Side-chain swaps in a minibinder against an archaeal protein adenylyltransferase

A phenylalanine on a target helix, with hydrophobic neighbours and charged side chains nearby, marks the site addressed here on an archaeal protein adenylyltransferase. All structures and binding outcomes below are computed predictions, and none has been measured.

Target sequence: MIAAKIILLYEIPWWGAVLKAIEILRDHEQEIKRRFAVRRIGLFGSFVRGEETKESDIDILVEFEDPTFRNFMNLAFYLEDIFSRRVDLLTPEGISHRIRPYVEKEVVWAD

Starting binder, 73 residues: MDKRLEEMFSYAEKAFNSFYKYFEENNKRLRITYDPIRDIFRDFKRKFPGDSDKEERLMYKAYDFMLKFFSSQ

Predicted structure:
């Protein structure tokens, strides 16, 4: 049973991309927290649902300790540099009530 | 970051902070619609009319952030 679930996960090619993206976030997490006053950061959206295309933006959820415009914008451009692709950065304040349960269920936090 | 992108960054930051202060002073009771924020970014485009891809992305990210931030309040 458990071995079959592990095999099915490896047969889903987008999990490799998700795990790599999370590892990139983890590798930069201390700098992200220090430079941009971030409390935690994670992936969500089409990327984690396996609906991503190579042209899709990476959907990232961030919780700031100090939510300023400059911290938000600088983090967004920083993330685009380390991922080498466009990033759609969202804060909890930006989540509409309608979609919040779906985002909370699917988000993969870097830690 | 080049000098023009930094000028645009500072402009957008000032616009955000000014609108946030106005929003807070009105006890968050404003019916925030796209119109006031759209007008701010219409003026932003007028002030910085020539766009590279990076300048256009900066404008759209700032606009999108303001819309989401104030519409969820």
């Amino acid at each position: 049973m458990i071995a079959a679930k592990i095999i099915l996960l490896y047969e889903i090619p987008w999990w490799g991309a998700v795990l790599k993206a999370i590892e990139i976030l983890r590798d930069h997490e201390q700098e992200i927290k220090r430079r941009f006053a971030v409390r935690r950061i994670g992936l969500f959206g089409s990327f984690v649902r396996g609906e991503e295309t190579k042209e899709s933006d990476i959907d990232i959820l961030v919780e700031f300790e100090d939510p300023t415009f400059r911290n938000f914008m600088n983090l967004a451009f920083y993330l685009e540099d380390i991922f080498s692709r466009r990033v759609d950065l969202l804060t909890p304040e930006g989540i509409s009530h309608r979609i919040r349960p779906y985002v909370e269920k699917e988000v993969v936090w870097a830690d | 970051m080049d000098k023009r992108l930094e000028e645009m960054f500072s402009y957008a930051e000032k616009a955000f902070n000014s609108f946030y202060k106005y929003f807070e002073e009105n006890n968050k009771r404003l019916r925030i619609t796209y119109d006031p924020i759209r007008d701010i970014f219409r003026d932003f485009k007028r002030k910085f009319p020539g766009d590279s891809d990076k300048e256009e992305r900066l404008m759209y990210k700032a606009y999108d952030f303001m819309l989401k931030f104030f519409s969820s309040q």

The binder meets the site with its first and third helices. Its Phe9, Ala12, Glu13, Phe16, Ala62 and Phe65 surround that phenylalanine, target Phe69, while salt bridges reach target Arg70, Glu80, Arg86 and Asp88. Each mutant is made from, and compared with, the best design so far, called the incumbent.

Taken alone, the Phe16→Arg mutant is predicted to bind far less tightly than the starting design. Binder Phe16, on helix 1, rests against target Phe69, whereas the mutant cannot be placed reliably on the target. A charged guanidinium is probably a poor substitute for a ring at this nonpolar contact. The swap is dropped.

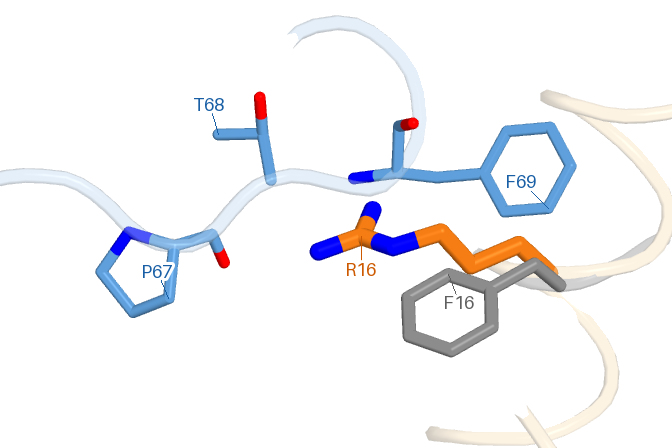
Phe16→Arg overlaid on the earlier pose near target Pro67, Thr68 and Phe69, with the old side chain gray, the new one orange and target residues blue. Here and below, any dashes link polar atoms that lie close in one sampled model; a bond that most other predictions lack is treated as absent in the text.

Ala62→Thr + Phe65→Met is predicted to be detrimental to binding, and is not kept. On helix 3, binder Ala62 touches target Phe69, and binder Phe65 touches target Phe69 and Phe72. The mutant has no dependable binding geometry. Disturbed packing around these rings is plausible, but this pair does not show which swap is responsible.

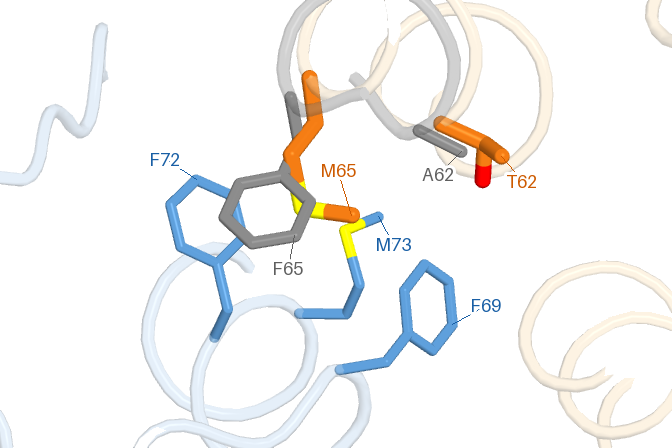
Ala62→Thr + Phe65→Met beside target Phe69, Phe72 and Met73.

Should Glu6→Asp + Leu58→Ser be made, recognition is expected to deteriorate sharply. Binder Glu6 forms a salt bridge with target Arg70, and binder Leu58 lies against target Phe77. The new contacts are uncertain, but aspartate has less reach and serine offers little nonpolar surface, so either could contribute. The incumbent stands.

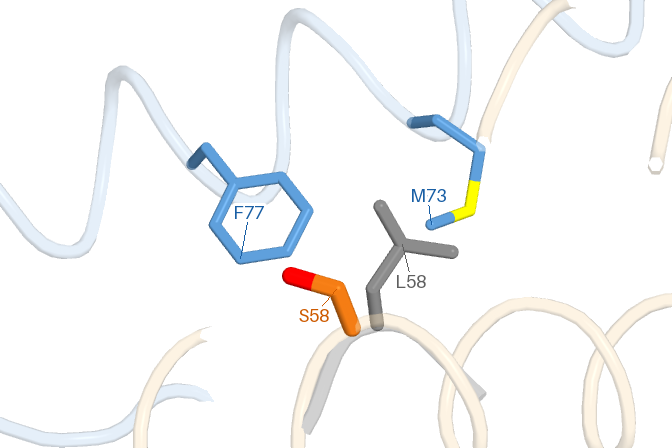
Leu58→Ser beside target Met73 and Phe77.

The predicted affinity conferred by Glu13→Lys + Asp53→Ser trails the incumbent's by a wide margin. Binder Glu13 lies against target Phe69 and pairs with target Arg70, while binder Asp53 pairs with target Arg86. No trustworthy complex emerges, perhaps because both acids are gone and one is replaced by a repelling charge. Neither swap is kept.

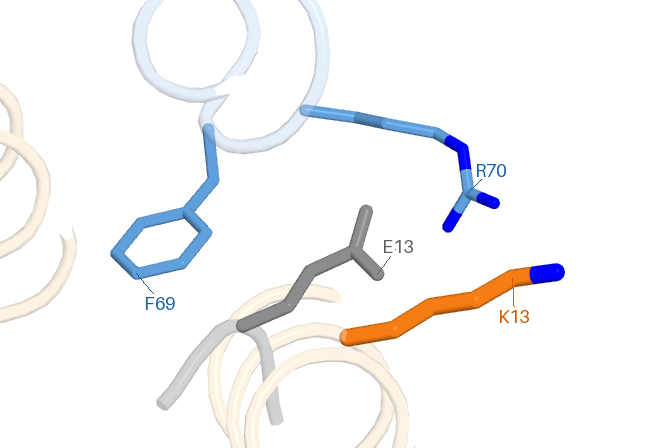
Glu13→Lys beside target Phe69 and Arg70.

Once Asp64→Lys is in the sequence, computed affinity is about unchanged. This helix 3 position trades a like-charge encounter with target Asp88 for a salt bridge to it. The contacts do not explain why that brings no gain, and the incumbent retains Asp64.

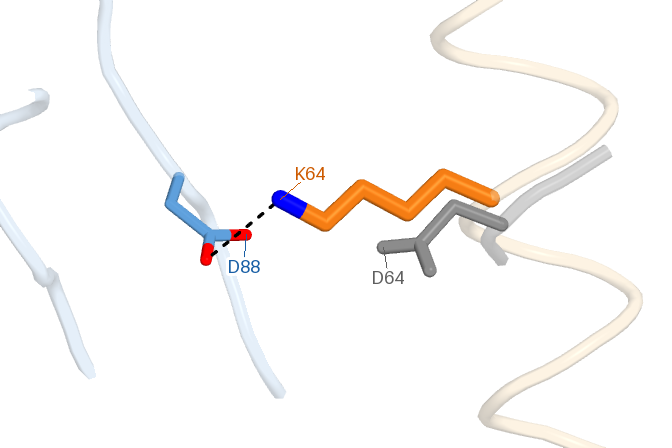
Asp64→Lys beside target Asp88.

Modelling suggests that Phe16→Trp enhances recognition, and this mutant becomes the incumbent. Both the old and new rings lie against target Phe69. The broader indole presumably covers it more fully while preserving the aromatic character that arginine lacks.

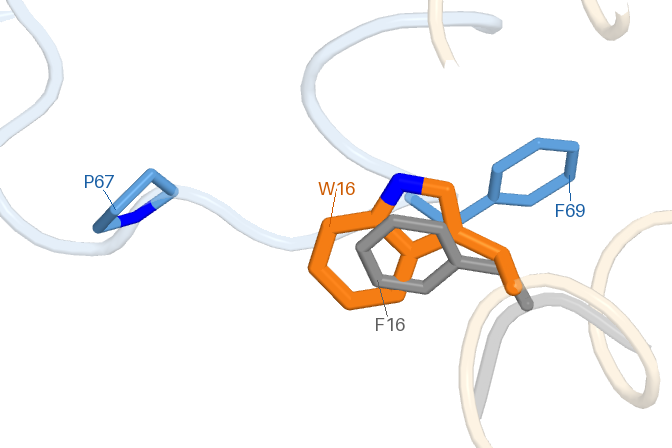
Phe16→Trp beside target Pro67 and Phe69.

The Ala12→Leu + Phe69→Tyr mutant is predicted to bind more tightly than the incumbent, and both swaps are carried forward. Binder Leu12 meets target Phe69 as alanine does, but with a larger nonpolar side chain. The binder's own residue 69, on helix 3, touches target Glu93 before and after, and binder Ser10 gains a hydrogen bond to target Arg70. Fuller packing may account for the gain, although neither swap is isolated.

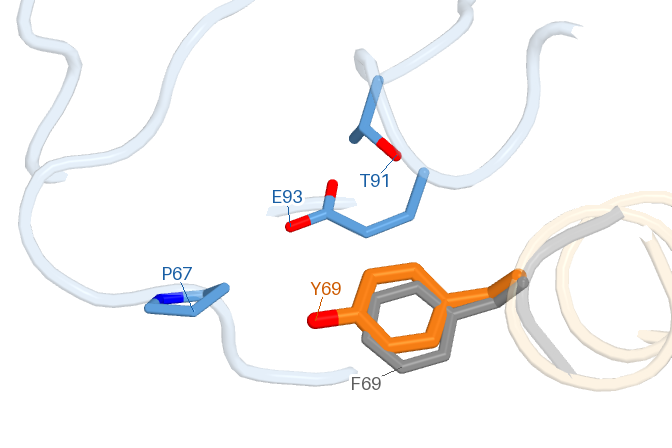
Binder Phe69→Tyr beside target Pro67, Thr91 and Glu93.

Phe9→Met + Lys61→Leu + Phe65→Met is predicted to be beneficial for binding, and all three enter the incumbent. Binder Met9 keeps the contacts with target Phe69, Arg70 and Met73. Binder Leu61 gives up lysine's salt bridge to target Glu80 and hydrogen bond to the target Val87 backbone, but still covers target Met73, Ala76 and Phe77. Binder residue 65 shifts from target Phe69 and Phe72 to Phe72 and Met73.

Elsewhere, binder Lys54 reaches target Phe77, binder Leu58 reaches target Met73, and binder Arg57 takes up a hydrogen bond to the target Val87 backbone. Leucine and the flexible methionines may fit the hydrophobic face more closely, but the credit belongs to the set.

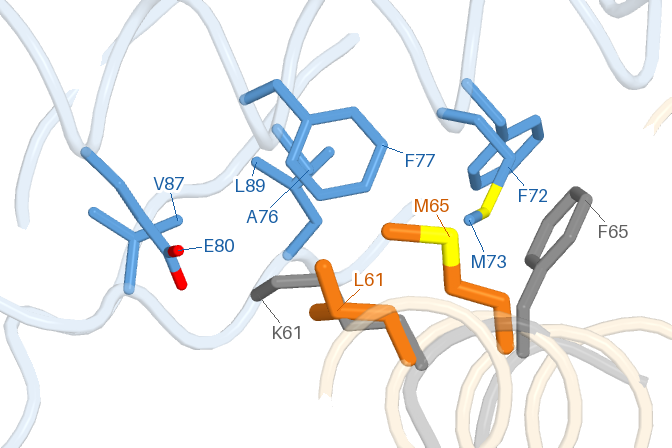
Lys61→Leu + Phe65→Met with target residues including Phe72, Met73, Ala76, Phe77 and Glu80.

Should Ala62→Thr be made alone, recognition is expected to deteriorate greatly. Binder Ala62 touches target Phe69 and Met73, whereas threonine keeps only the former. Binder Leu61 also loses target Ala76 and binder Met66 loses target Phe69, although binder Arg57 gains target Phe77. The branched, polar side chain seems to disrupt a closely packed spot, and alanine stays.

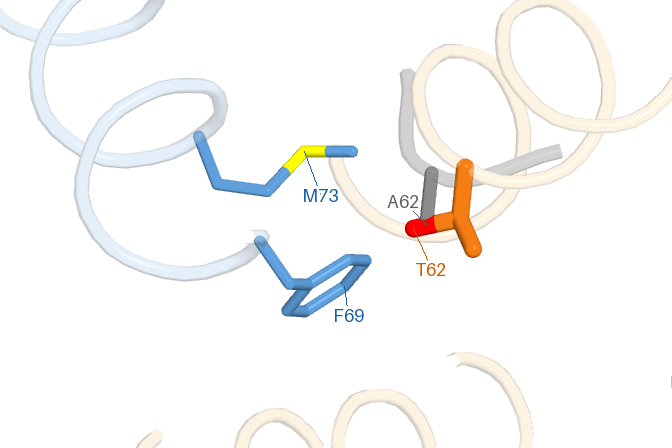
Ala62→Thr beside target Phe69 and Met73.

The computed affinity conferred by Glu13→Leu + Arg57→Phe falls far below the incumbent's. Leucine cannot reproduce the salt bridge to target Arg70. Phenylalanine removes a like charge near target Arg86, but cannot make arginine's bonds to target Glu80 and the Val87 backbone. With the mutant's placement unresolved, lost polar anchoring is only a likely cause. The pair is discarded.

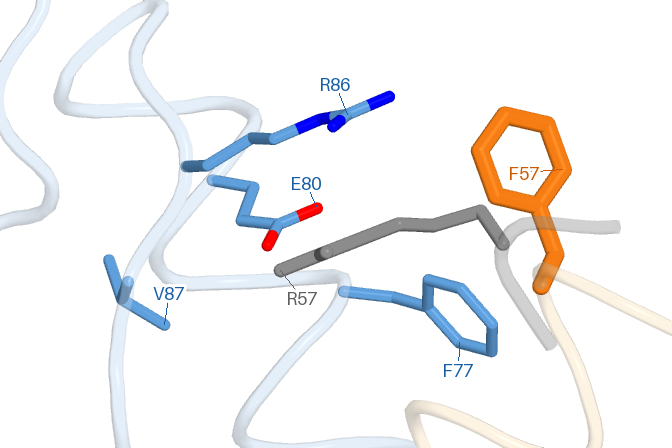
Arg57→Phe overlaid on the earlier pose near target Phe77, Glu80, Arg86 and Val87.

Once Met9→Lys + Glu13→Ser + Arg31→Phe is in the sequence, predicted affinity is much lower. Binder Arg31, in a loop, has no lasting target contact, but binder Met9 and Glu13 both meet target Phe69 and Arg70. Adding a positive charge and removing a negative one beside that arginine may explain why no clear binding mode appears. The incumbent is retained.

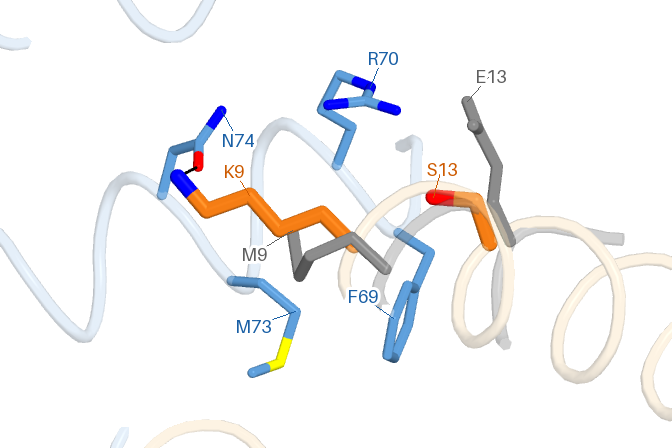
Met9→Lys + Glu13→Ser beside target Phe69, Arg70, Met73 and Asn74.

Modelling suggests that Glu13→Ala + Trp16→Tyr severely hinders recognition, so it is set aside. In the incumbent, Trp16 spans target Phe69 and Phe72. Tyrosine is smaller and carries a hydroxyl, and alanine cannot pair with target Arg70. Either change could matter, and the complex is too uncertain to show new contacts.

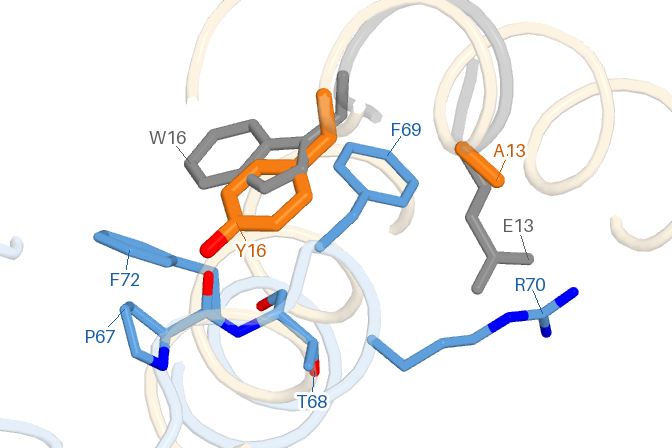
Glu13→Ala + Trp16→Tyr overlaid on the earlier pose near target Phe69, Arg70 and Phe72.

The Glu13→Ala + Asn27→Gly + Ile32→Val mutant is expected to bind far less tightly, and is not adopted. Binder loop residues Asn27 and Ile32 make no persistent target contact, and the mutant finds no reliable orientation. The missing salt bridge to target Arg70 is again suspect, although effects on the binder's fold cannot be excluded.

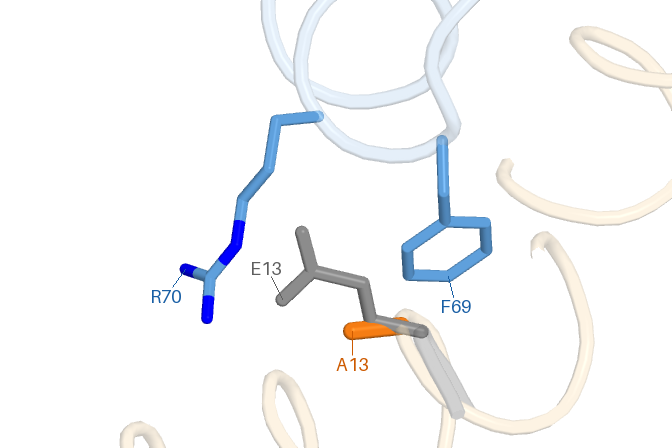
Glu13→Ala overlaid on the earlier pose near target Phe69 and Arg70.

Leu5→Phe + Ser72→Ala is predicted to be strongly detrimental to binding, and is dropped. Binder Ser72 bonds to the target Glu93 backbone in the starting design, but in the incumbent neither it nor helix 1 residue Leu5 engages the target consistently. The mutant's position is ill defined, and the contacts leave the loss unexplained.

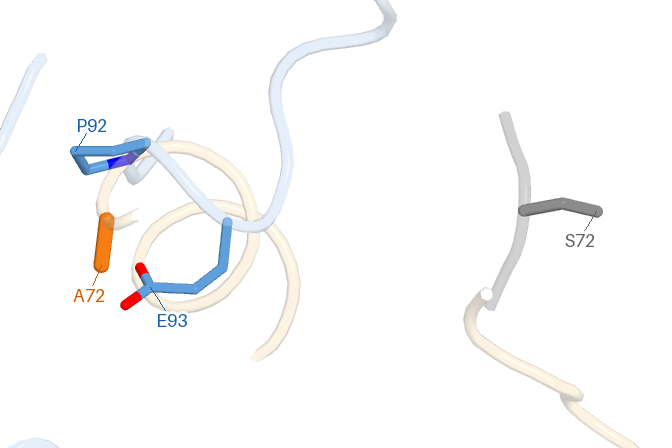
Ser72→Ala overlaid on the earlier pose near target Pro92 and Glu93.

Should Met1→Ser + Leu5→Phe + Tyr60→Gln be made, recognition is expected to deteriorate steeply. None of these binder positions holds a steady target contact, and no convincing complex results. The recurrence of Leu5→Phe casts suspicion on that swap without revealing a mechanism. The incumbent stands.

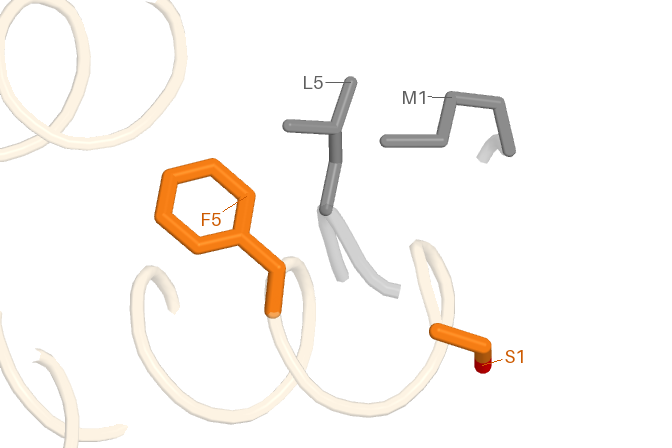
Met1→Ser + Leu5→Phe overlaid on the earlier pose, with no target residue close enough to draw.

The predicted affinity conferred by Tyr60→Gln alone roughly equals that of the incumbent, which is kept. On helix 3, tyrosine has no regular partner on the target, and glutamine only grazes target Arg86. This tolerance points toward the other two swaps as the source of the preceding loss.

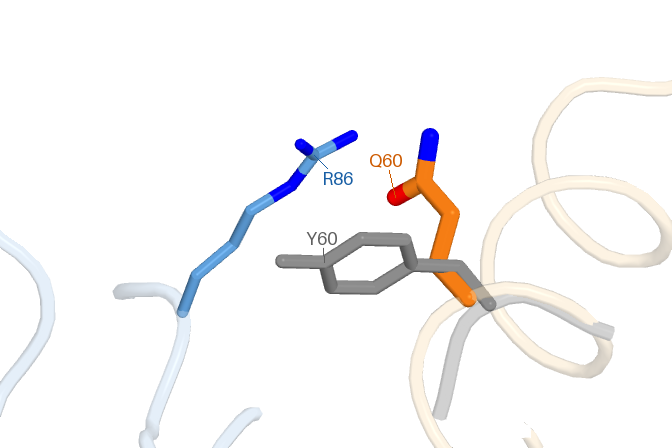
Tyr60→Gln beside target Arg86.

Once Ala62→Thr + Asp64→Lys is in the sequence, modelled affinity is far lower, and the pair is rejected. Binder Lys64 again replaces repulsion with a salt bridge to target Asp88, but binder residue 62 loses target Met73 and binder Met66 loses target Phe69. Given the single mutants, threonine is the probable cause.

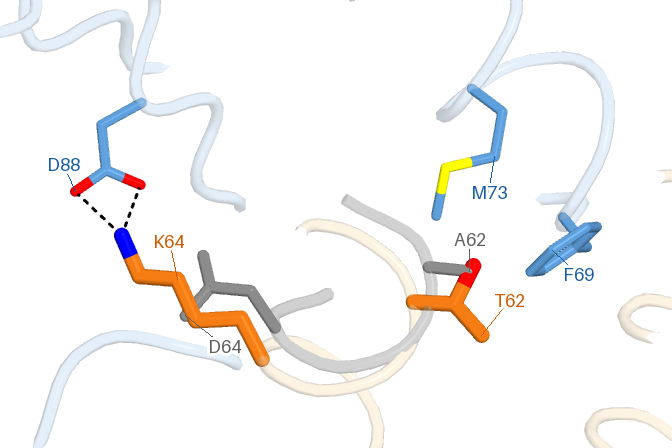
Ala62→Thr + Asp64→Lys beside target Phe69, Met73 and Asp88.

The best design overall carries Phe9→Met + Ala12→Leu + Phe16→Trp + Lys61→Leu + Phe65→Met + Phe69→Tyr. It is predicted to bind far better than the start, with a confidently modelled interface.

Final sequence: MDKRLEEMMSYLEKAWNSFYKYFEENNKRLRITYDPIRDIFRDFKRKFPGDSDKEERLMYLAYDMMLKYFSSQ

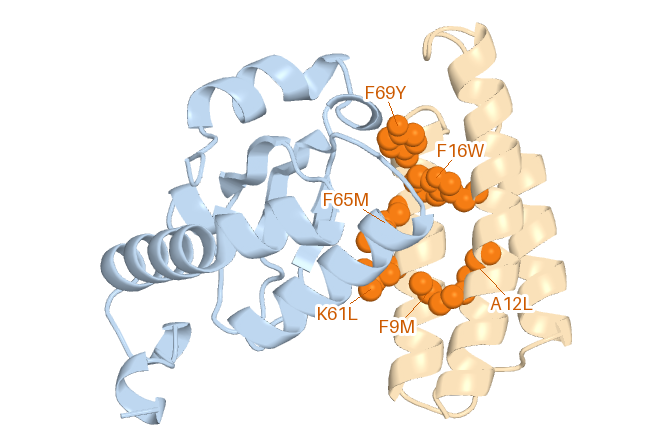
The final complex, with the target pale blue, the binder pale orange and side chains that differ from the start as orange spheres.

The predictions favor a hydrophobic binder face over target Phe69, Phe72, Met73 and Phe77. Single swaps support tryptophan at binder position 16 and the small alanine at 62. Binder Met9, Leu12, Leu61, Met65 and Tyr69 are supported only in combination, alongside the retained Leu58. Around this face, the favored design pairs its Glu6 and Glu13 with target Arg70, its Arg57 with target Glu80, and its Lys68 with target Asp88, while a further salt bridge from position 64 adds no evident benefit. The predictions disfavor arginine at binder position 16 and threonine at 62. Less certainly, because these swaps never occur alone, they also disfavor replacing binder Glu13 or placing phenylalanine at position 5.